Scientist: Which surface does the nanobody cover on this bacterial ParB/Sulfiredoxin domain-containing protein?

The target sequence is MPVIDLAWHLDLPFWANGGKPFKVRPSAVAADRSRYPAQWERTMAADLRFALHARTRSTGQVVILDGIHRLLKASILGWPTVNVRLLTEADLDDIAIAAPR

The starting nanobody is QVQLVESGGGSVQAGGSLRLSCAASGTTDAIVMMGWFRQAPGKEREGVAALKVFGSSTYYADSVKGRFTVSLDNAKNTVYLQMNSLKPEDTALYYCAALLGLRGGSSPGGDNLYWGQGTQVTVSA

Backbone model:
């Protein structure tokens, strides 16, 4: 799947800063790695052999559920595409099976 | 648009437990993360706990680790906060938040974050 079609995810505040969740956009880590050394290290350690997990919304929009560090790494390395696995309702139910009631 | 409705707040003595719930409605198929924040009078709002909707990643503030547990219903539309061993310093208005994976979203802050109105937790000594 083209990285440019997924790159909008990199501008969302997925990551914590200073014990505060929802504060750091992945694009900010790429722009200033010295400010976010732990996130940079996790990004560079990401394994692009593993597909990102996503779902398709009813509108046809593909939403990444897991693999934002892999997406950021692919963007930094200039990869044109990434491997994406679209999760079905059955896949989503399997992930949730162990969740307590 | 997503609406978040918190419930389960109340008054409890120190050492007690409460379970907060946050039900999401609207464009819930776009929710990628959910979390809990709190704000005590005269203090800044702080993060308490968060999780990915589809995954095992969780976050906890240091002040609540080992006492609070965030969890998600199978439907993925309701997040819970189990609060055990409550202390007076846990007294605050507790807010639910959701991060939406929407291209061109219209959240008030332009950050795709949506907030509930809050539920009060009061812990007496």
């Amino acid at each position: 799947m083209p990285v440019i079609d997924l790159a909008w995810h990199l501008d969302l505040p997925f990551w914590a800063n200073g014990g505060k969740p929802f504060k750091v956009r992945p694009s900010a880590v790429a722009a200033d790695r010295s400010r976010y050394p732990a996130q940079w290290e996790r990004t560079m350690a990401a394994d692009l052999r593993f597909a990102l997990h996503a779902r398709t919304r009813s509108t046809g929009q593909v939403v990444i559920l897991d693999g934002i560090h892999r997406l950021l790494k692919a963007s930094i390395l200039g990869w044109p595409t990434v491997n994406v696995r679209l999760l079905t309702e059955a896949d989503l139910d399997d992930i949730a099976i162990a969740a307590p009631r | 648009q997503v609406q978040l409705v918190e419930s389960g707040g109340g008054s409890v003595q120190a050492g007690g437990s409460l379970r907060l719930s946050c039900a999401a409605s609207g464009t819930t198929d776009a929710i990628v993360m959910m979390g809990w924040f709190r704000q005590a009078p005269g203090k800044e709002r702080e993060g308490v706990a968060a999780l990915k909707v589809f995954g095992s990643s969780t976050y906890y503030a240091d002040s609540v680790k080992g006492r609070f547990t965030v969890s998600l219903d199978n439907a993925k539309n309701t997040v819970y906060l189990q609060m055990n061993s409550l202390k007076p310093e846990d007294t605050a208005l507790y807010y639910c938040a959701a991060l939406l994976g929407l291209r061109g979203g219209s959240s008030p802050g332009g950050d795709n974050l949506y907030w509930g109105q809050g539920t009060q937790v009061t812990v007496s000594a």

Colleague: It covers loops and neighbouring strands, where aromatic and aliphatic side chains lie among charged ones. All structures and binding effects here are computed, not measured. Numbering runs sequentially along each chain, without an antibody scheme. Each mutant is compared with the reference, the best design so far.

Scientist: What does S106Y do? Binder Ser106, in CDR3, has no stable target contact.

Colleague: Predicted binding is sharply reduced. The mutant has no reliable placement, and the contacts don't explain why.

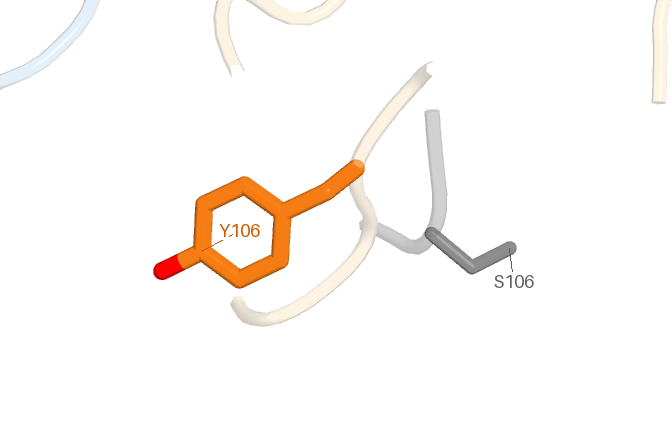
S106Y, with no target residue near enough to draw; close-ups show old side chains gray, new ones orange and target residues blue. Throughout, dashed lines are the polar contacts of just the one model drawn; some don't hold up in repeat predictions, and the text doesn't count them.

Scientist: And G110A, where CDR3 grazes target Arg25?

Colleague: The swap is expected to hurt, and the docking becomes uncertain. The loop may need glycine's backbone freedom.

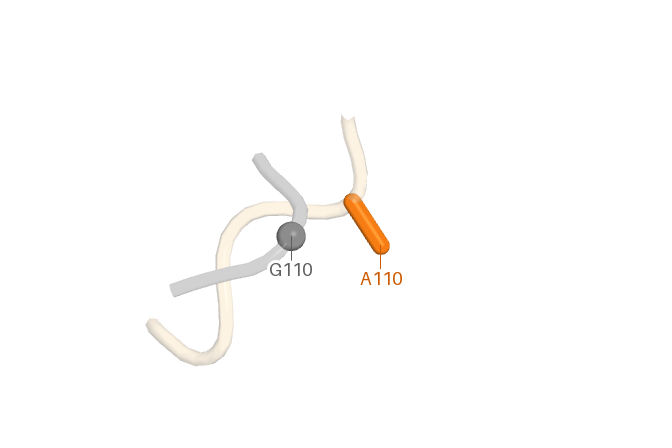
G110A, with no target residue close enough to show.

Scientist: What about D29F with D111E? Asp29 in CDR1 forms a salt bridge with target Arg57, while Asp111 in CDR3 brushes target Pro13 and Arg25.

Colleague: This mutant is predicted to bind far more weakly, with no dependable pose. Phenylalanine cannot form that salt bridge, though either swap could be responsible.

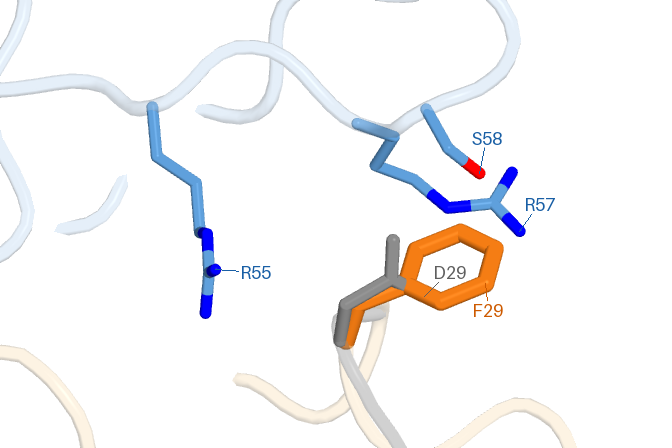
D29F overlaid on the reference pose, near target Arg55, Arg57 and Ser58.

Scientist: Take Y59R with L100F. Tyr59 in CDR2 rests on target Gly19 and Pro21 and hydrogen-bonds to the Gly19 backbone. Leu100 in CDR3 skims target Leu12.

Colleague: Predicted binding falls steeply, and no convincing complex emerges. Aromatic rings sit well against proline, so losing the tyrosine may matter, but the swaps aren't separated.

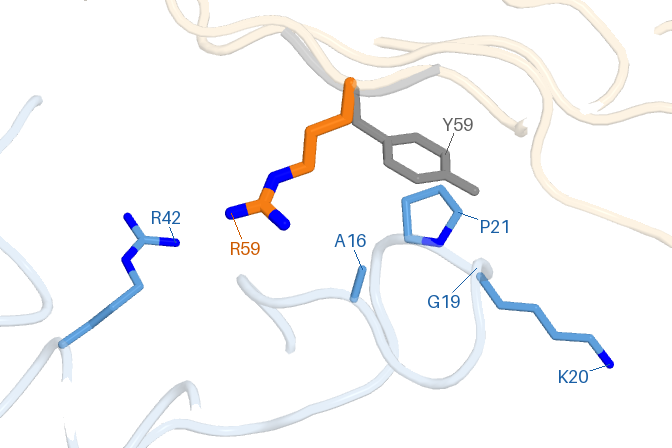
Y59R overlaid on the reference pose, near target Gly19, Lys20 and Pro21.

Scientist: How does L99K fare? Leu99 in CDR3 lies against target Pro13 and Phe14.

Colleague: It is expected to hurt badly. The placement is unreliable, plausibly because burying a charge against that nonpolar patch is costly.

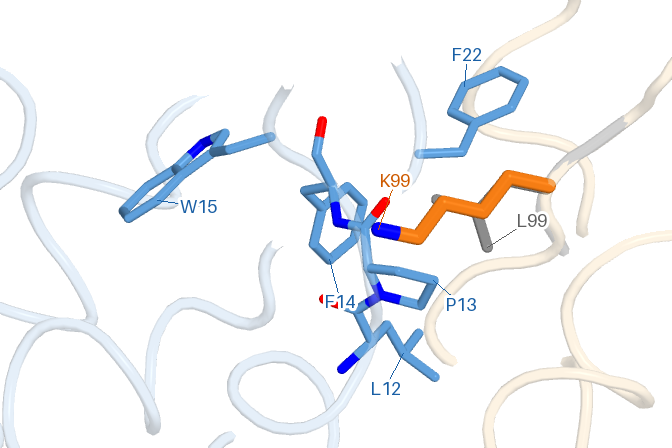
L99K overlaid on the reference pose, near target Pro13, Phe14 and Phe22.

Scientist: Consider A30W with G101Y. Ala30 in CDR1 touches target Arg57, and Gly101 in CDR3 lightly meets target Trp8, Leu12, Arg57, Gln61 and Val63.

Colleague: Predicted binding is greatly reduced, with no settled pose. Either large ring could crowd a place where a tiny residue fits.

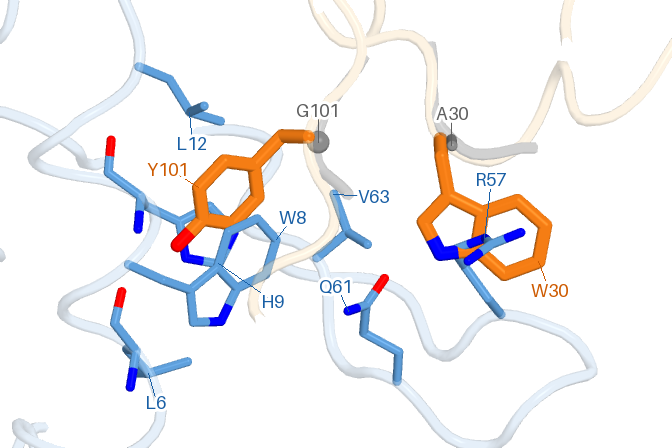
A30W and G101Y overlaid on the reference pose, near target Trp8, Leu12 and Arg57.

Scientist: And D111E alone, at the glancing contact with target Pro13 and Arg25?

Colleague: The mutant is predicted to bind more weakly, again without a trustworthy pose. The charge is the same, so length may matter. The larger loss with D29F included suggests that swap does its own damage.

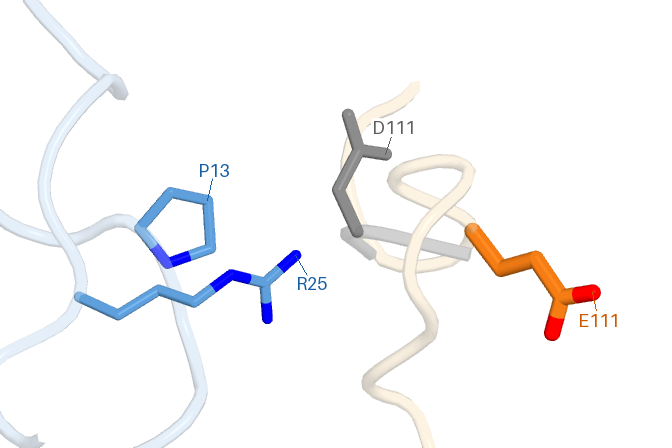
D111E overlaid on the reference pose, near target Pro13 and Arg25.

Scientist: What about G35L with R103S? Gly35 in CDR1 just reaches target Phe22, and Arg103 in CDR3 leans on target Trp8.

Colleague: Together they are expected to hurt severely, and the docking is unresolved. Leucine may lack room, or serine may be too short to cover the tryptophan.

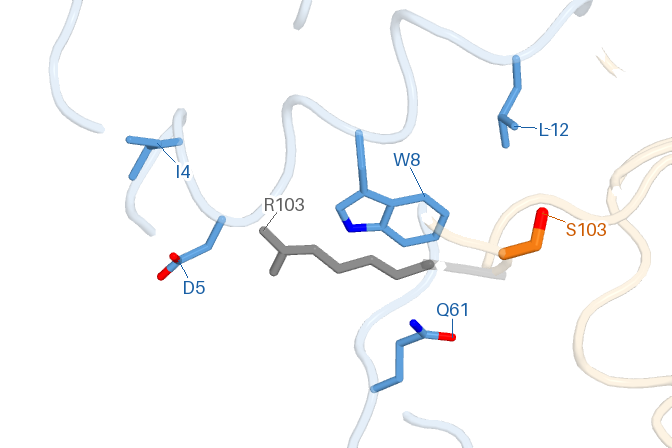
R103S overlaid on the reference pose, near target Asp5, Trp8 and Gln61.

Scientist: Met33 in CDR1 nestles against target Phe14 and Phe22. What does M33F do?

Colleague: Predicted binding drops sharply, with no credible placement. A rigid ring probably cannot fit where a flexible chain does, even among aromatic neighbours.

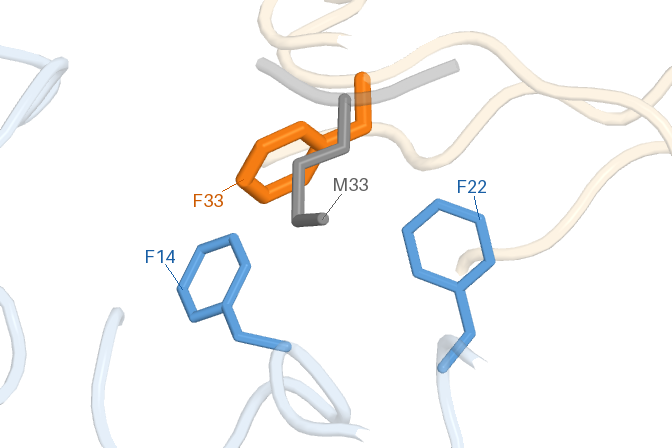
M33F beside target Phe14 and Phe22.

Scientist: How about L99M, at the contact with target Pro13 and Phe14?

Colleague: Predicted binding is reduced. Met99 keeps both contacts and reaches target Phe22, as does binder Ala50. However, binder Phe37 loses target Pro21, and binder Leu113 loses target Pro13. Leucine's shape seems to suit the surrounding packing better.

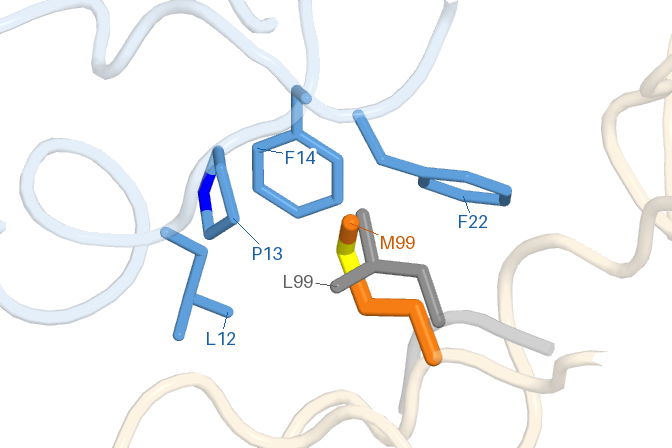
L99M beside target Leu12, Pro13, Phe14 and Phe22.

Scientist: What does T58V do? Thr58 in CDR2 makes no lasting target contact.

Colleague: Predicted binding is greatly improved, and this mutant becomes the reference. Val58 has no steady contact either. Elsewhere, binder Asp29 gains a hydrogen bond to target Ser58, binder Val32 meets target Leu65, and binder Phe54 meets target His53, while binder Leu102 loosens from target Arg57. Replacing a hydroxyl with a methyl may settle CDR2 indirectly, but the contacts don't establish a cause.

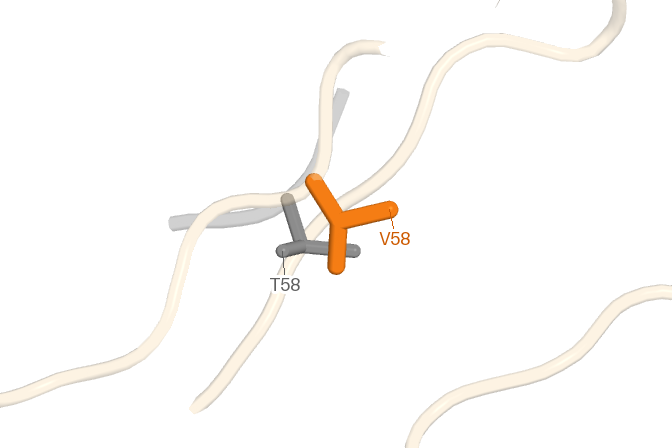
T58V, with no target residue within drawing distance.

Scientist: On that background, what about M33R with L102V? Met33 lies on target Phe14 and Phe22, and Leu102 in CDR3 grazes target Trp8, Arg57 and Gln61.

Colleague: The pair is expected to help, and both swaps join the reference. Arg33 keeps the phenylalanine contacts and hydrogen-bonds to the backbone of target Leu65, while Val102 still only grazes the same residues. Binder Tyr60 gains a hydrogen bond to the target Ala98 backbone and contact with target Pro100. Binder Ala50 reaches target Phe22, though binder Leu113 loses target Pro13. Arginine's flexible stem and polar tip plausibly suit this site, but neither swap is isolated.

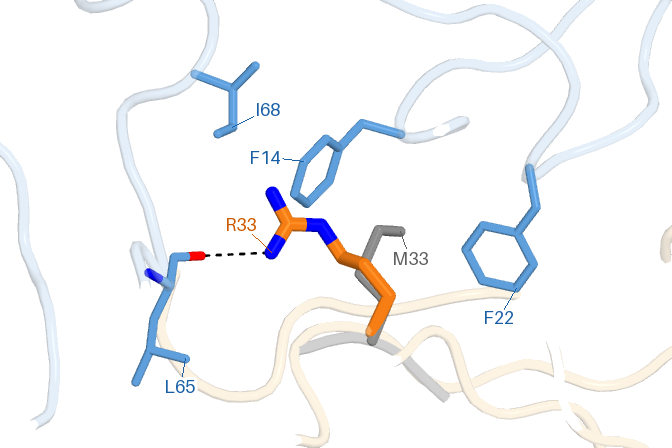
M33R beside target Phe14, Phe22, Leu65 and Ile68.

Scientist: Take D29T with L99I. Asp29 pairs with target Arg57 and hydrogen-bonds to target Ser58, while Leu99 covers target Pro13 and Phe14.

Colleague: This mutant is predicted to bind much more weakly, with no reliable pose. Threonine gives up the charge, and isoleucine branches closer to the backbone. Either could upset the fit.

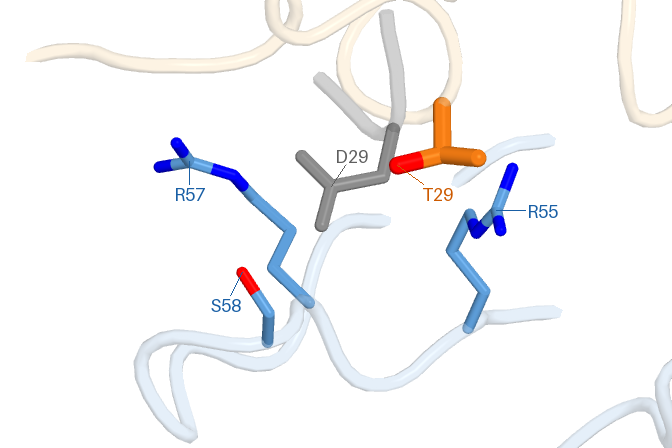
D29T overlaid on the reference pose, near target Arg55, Arg57 and Ser58.

Scientist: And L99K on the present reference, where Leu99 still meets target Pro13 and Phe14?

Colleague: Predicted binding is again sharply reduced, and the placement is uncertain. The gains elsewhere apparently cannot offset a charge in this patch.

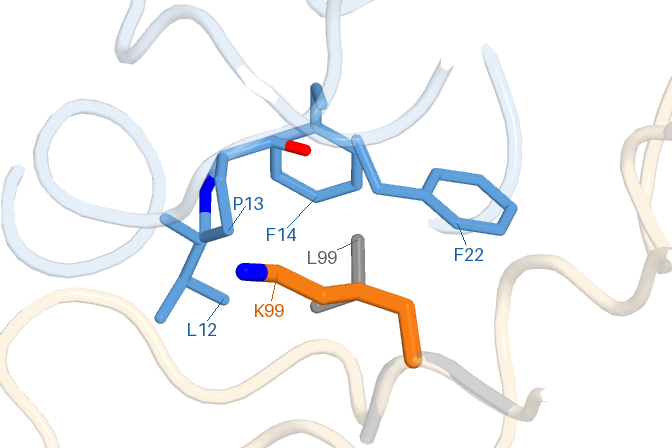
L99K overlaid on the reference pose, near target Leu12, Pro13, Phe14 and Phe22.

Scientist: Asn112 in CDR3 sits against target Leu12. How does N112Y fare?

Colleague: It is expected to hurt greatly. No dependable complex appears, perhaps because the ring is too bulky there.

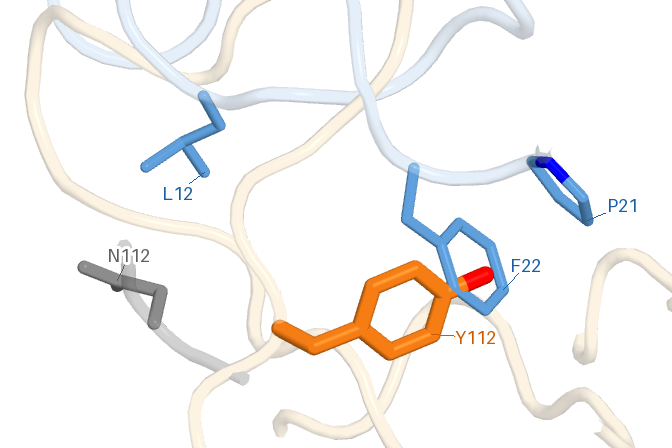
N112Y overlaid on the reference pose, near target Leu12, Pro21 and Phe22.

Scientist: What about Y59T with R103E? Tyr59 holds target Gly19 and Pro21, and Arg103 lies on target Trp8.

Colleague: Predicted binding is reduced. Glu103 still touches Trp8, but Thr59 has no stable contact. Binder Ala50 loses target Phe22, binder Val58 loses a contact with target Ala98, and binder Tyr60 loses its hydrogen bond there. The missing ring is a plausible cause, though the charge reversal may contribute.

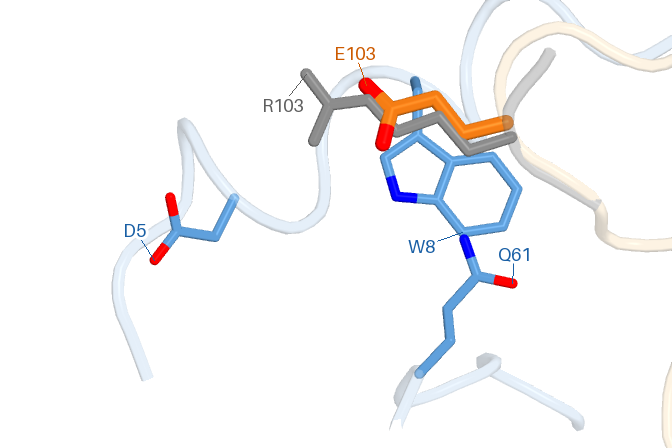
R103E beside target Asp5, Trp8 and Gln61.

Scientist: Which design comes out best overall?

Colleague: The one carrying M33R, T58V and L102V. It is predicted to bind far more tightly than the start, with a confidently modelled interface.

Its sequence is QVQLVESGGGSVQAGGSLRLSCAASGTTDAIVRMGWFRQAPGKEREGVAALKVFGSSVYYADSVKGRFTVSLDNAKNTVYLQMNSLKPEDTALYYCAALLGVRGGSSPGGDNLYWGQGTQVTVSA

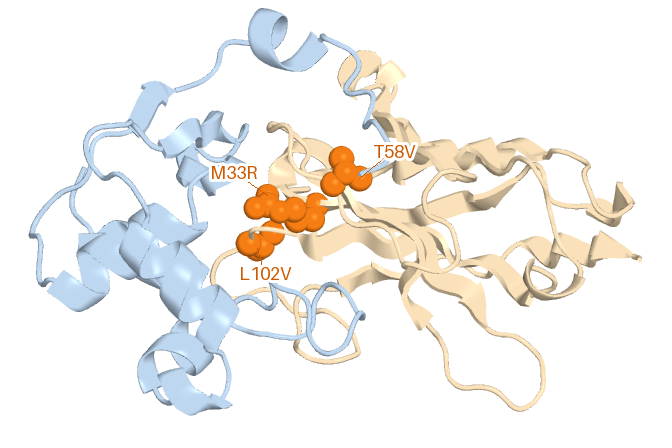
The final complex, with the target pale blue, the binder pale orange and the changed side chains as orange spheres.

Scientist: So what does this target want from a binder?

Colleague: The predictions favor close-fitting cover for target Pro13, Phe14, Pro21 and Phe22, supplied by binder Leu99, Phe37, Tyr59 and a long, flexible side chain at 33. Binder Phe54 adds an aromatic contact with target Leu65 and Leu92. Around these, the modelled salt bridges join binder Asp29 to target Arg57, binder Glu44 to target Lys20, and binder Lys52 to target Asp66. Binder framework residues Val70 and Leu72 also pair backbone to backbone with target Ala98 and Ala96, although no swap probes this.

On the binder, the predictions favor valine at 58, Arg33 together with Val102, and keeping Gly110 and Asp111. They argue against charge or a different shape at 99, and against aromatic rings at 33, 106 or 112. With less certainty, since those swaps come in pairs, they also disfavor losing Asp29 or Tyr59 and enlarging Ala30, Gly35 or Gly101.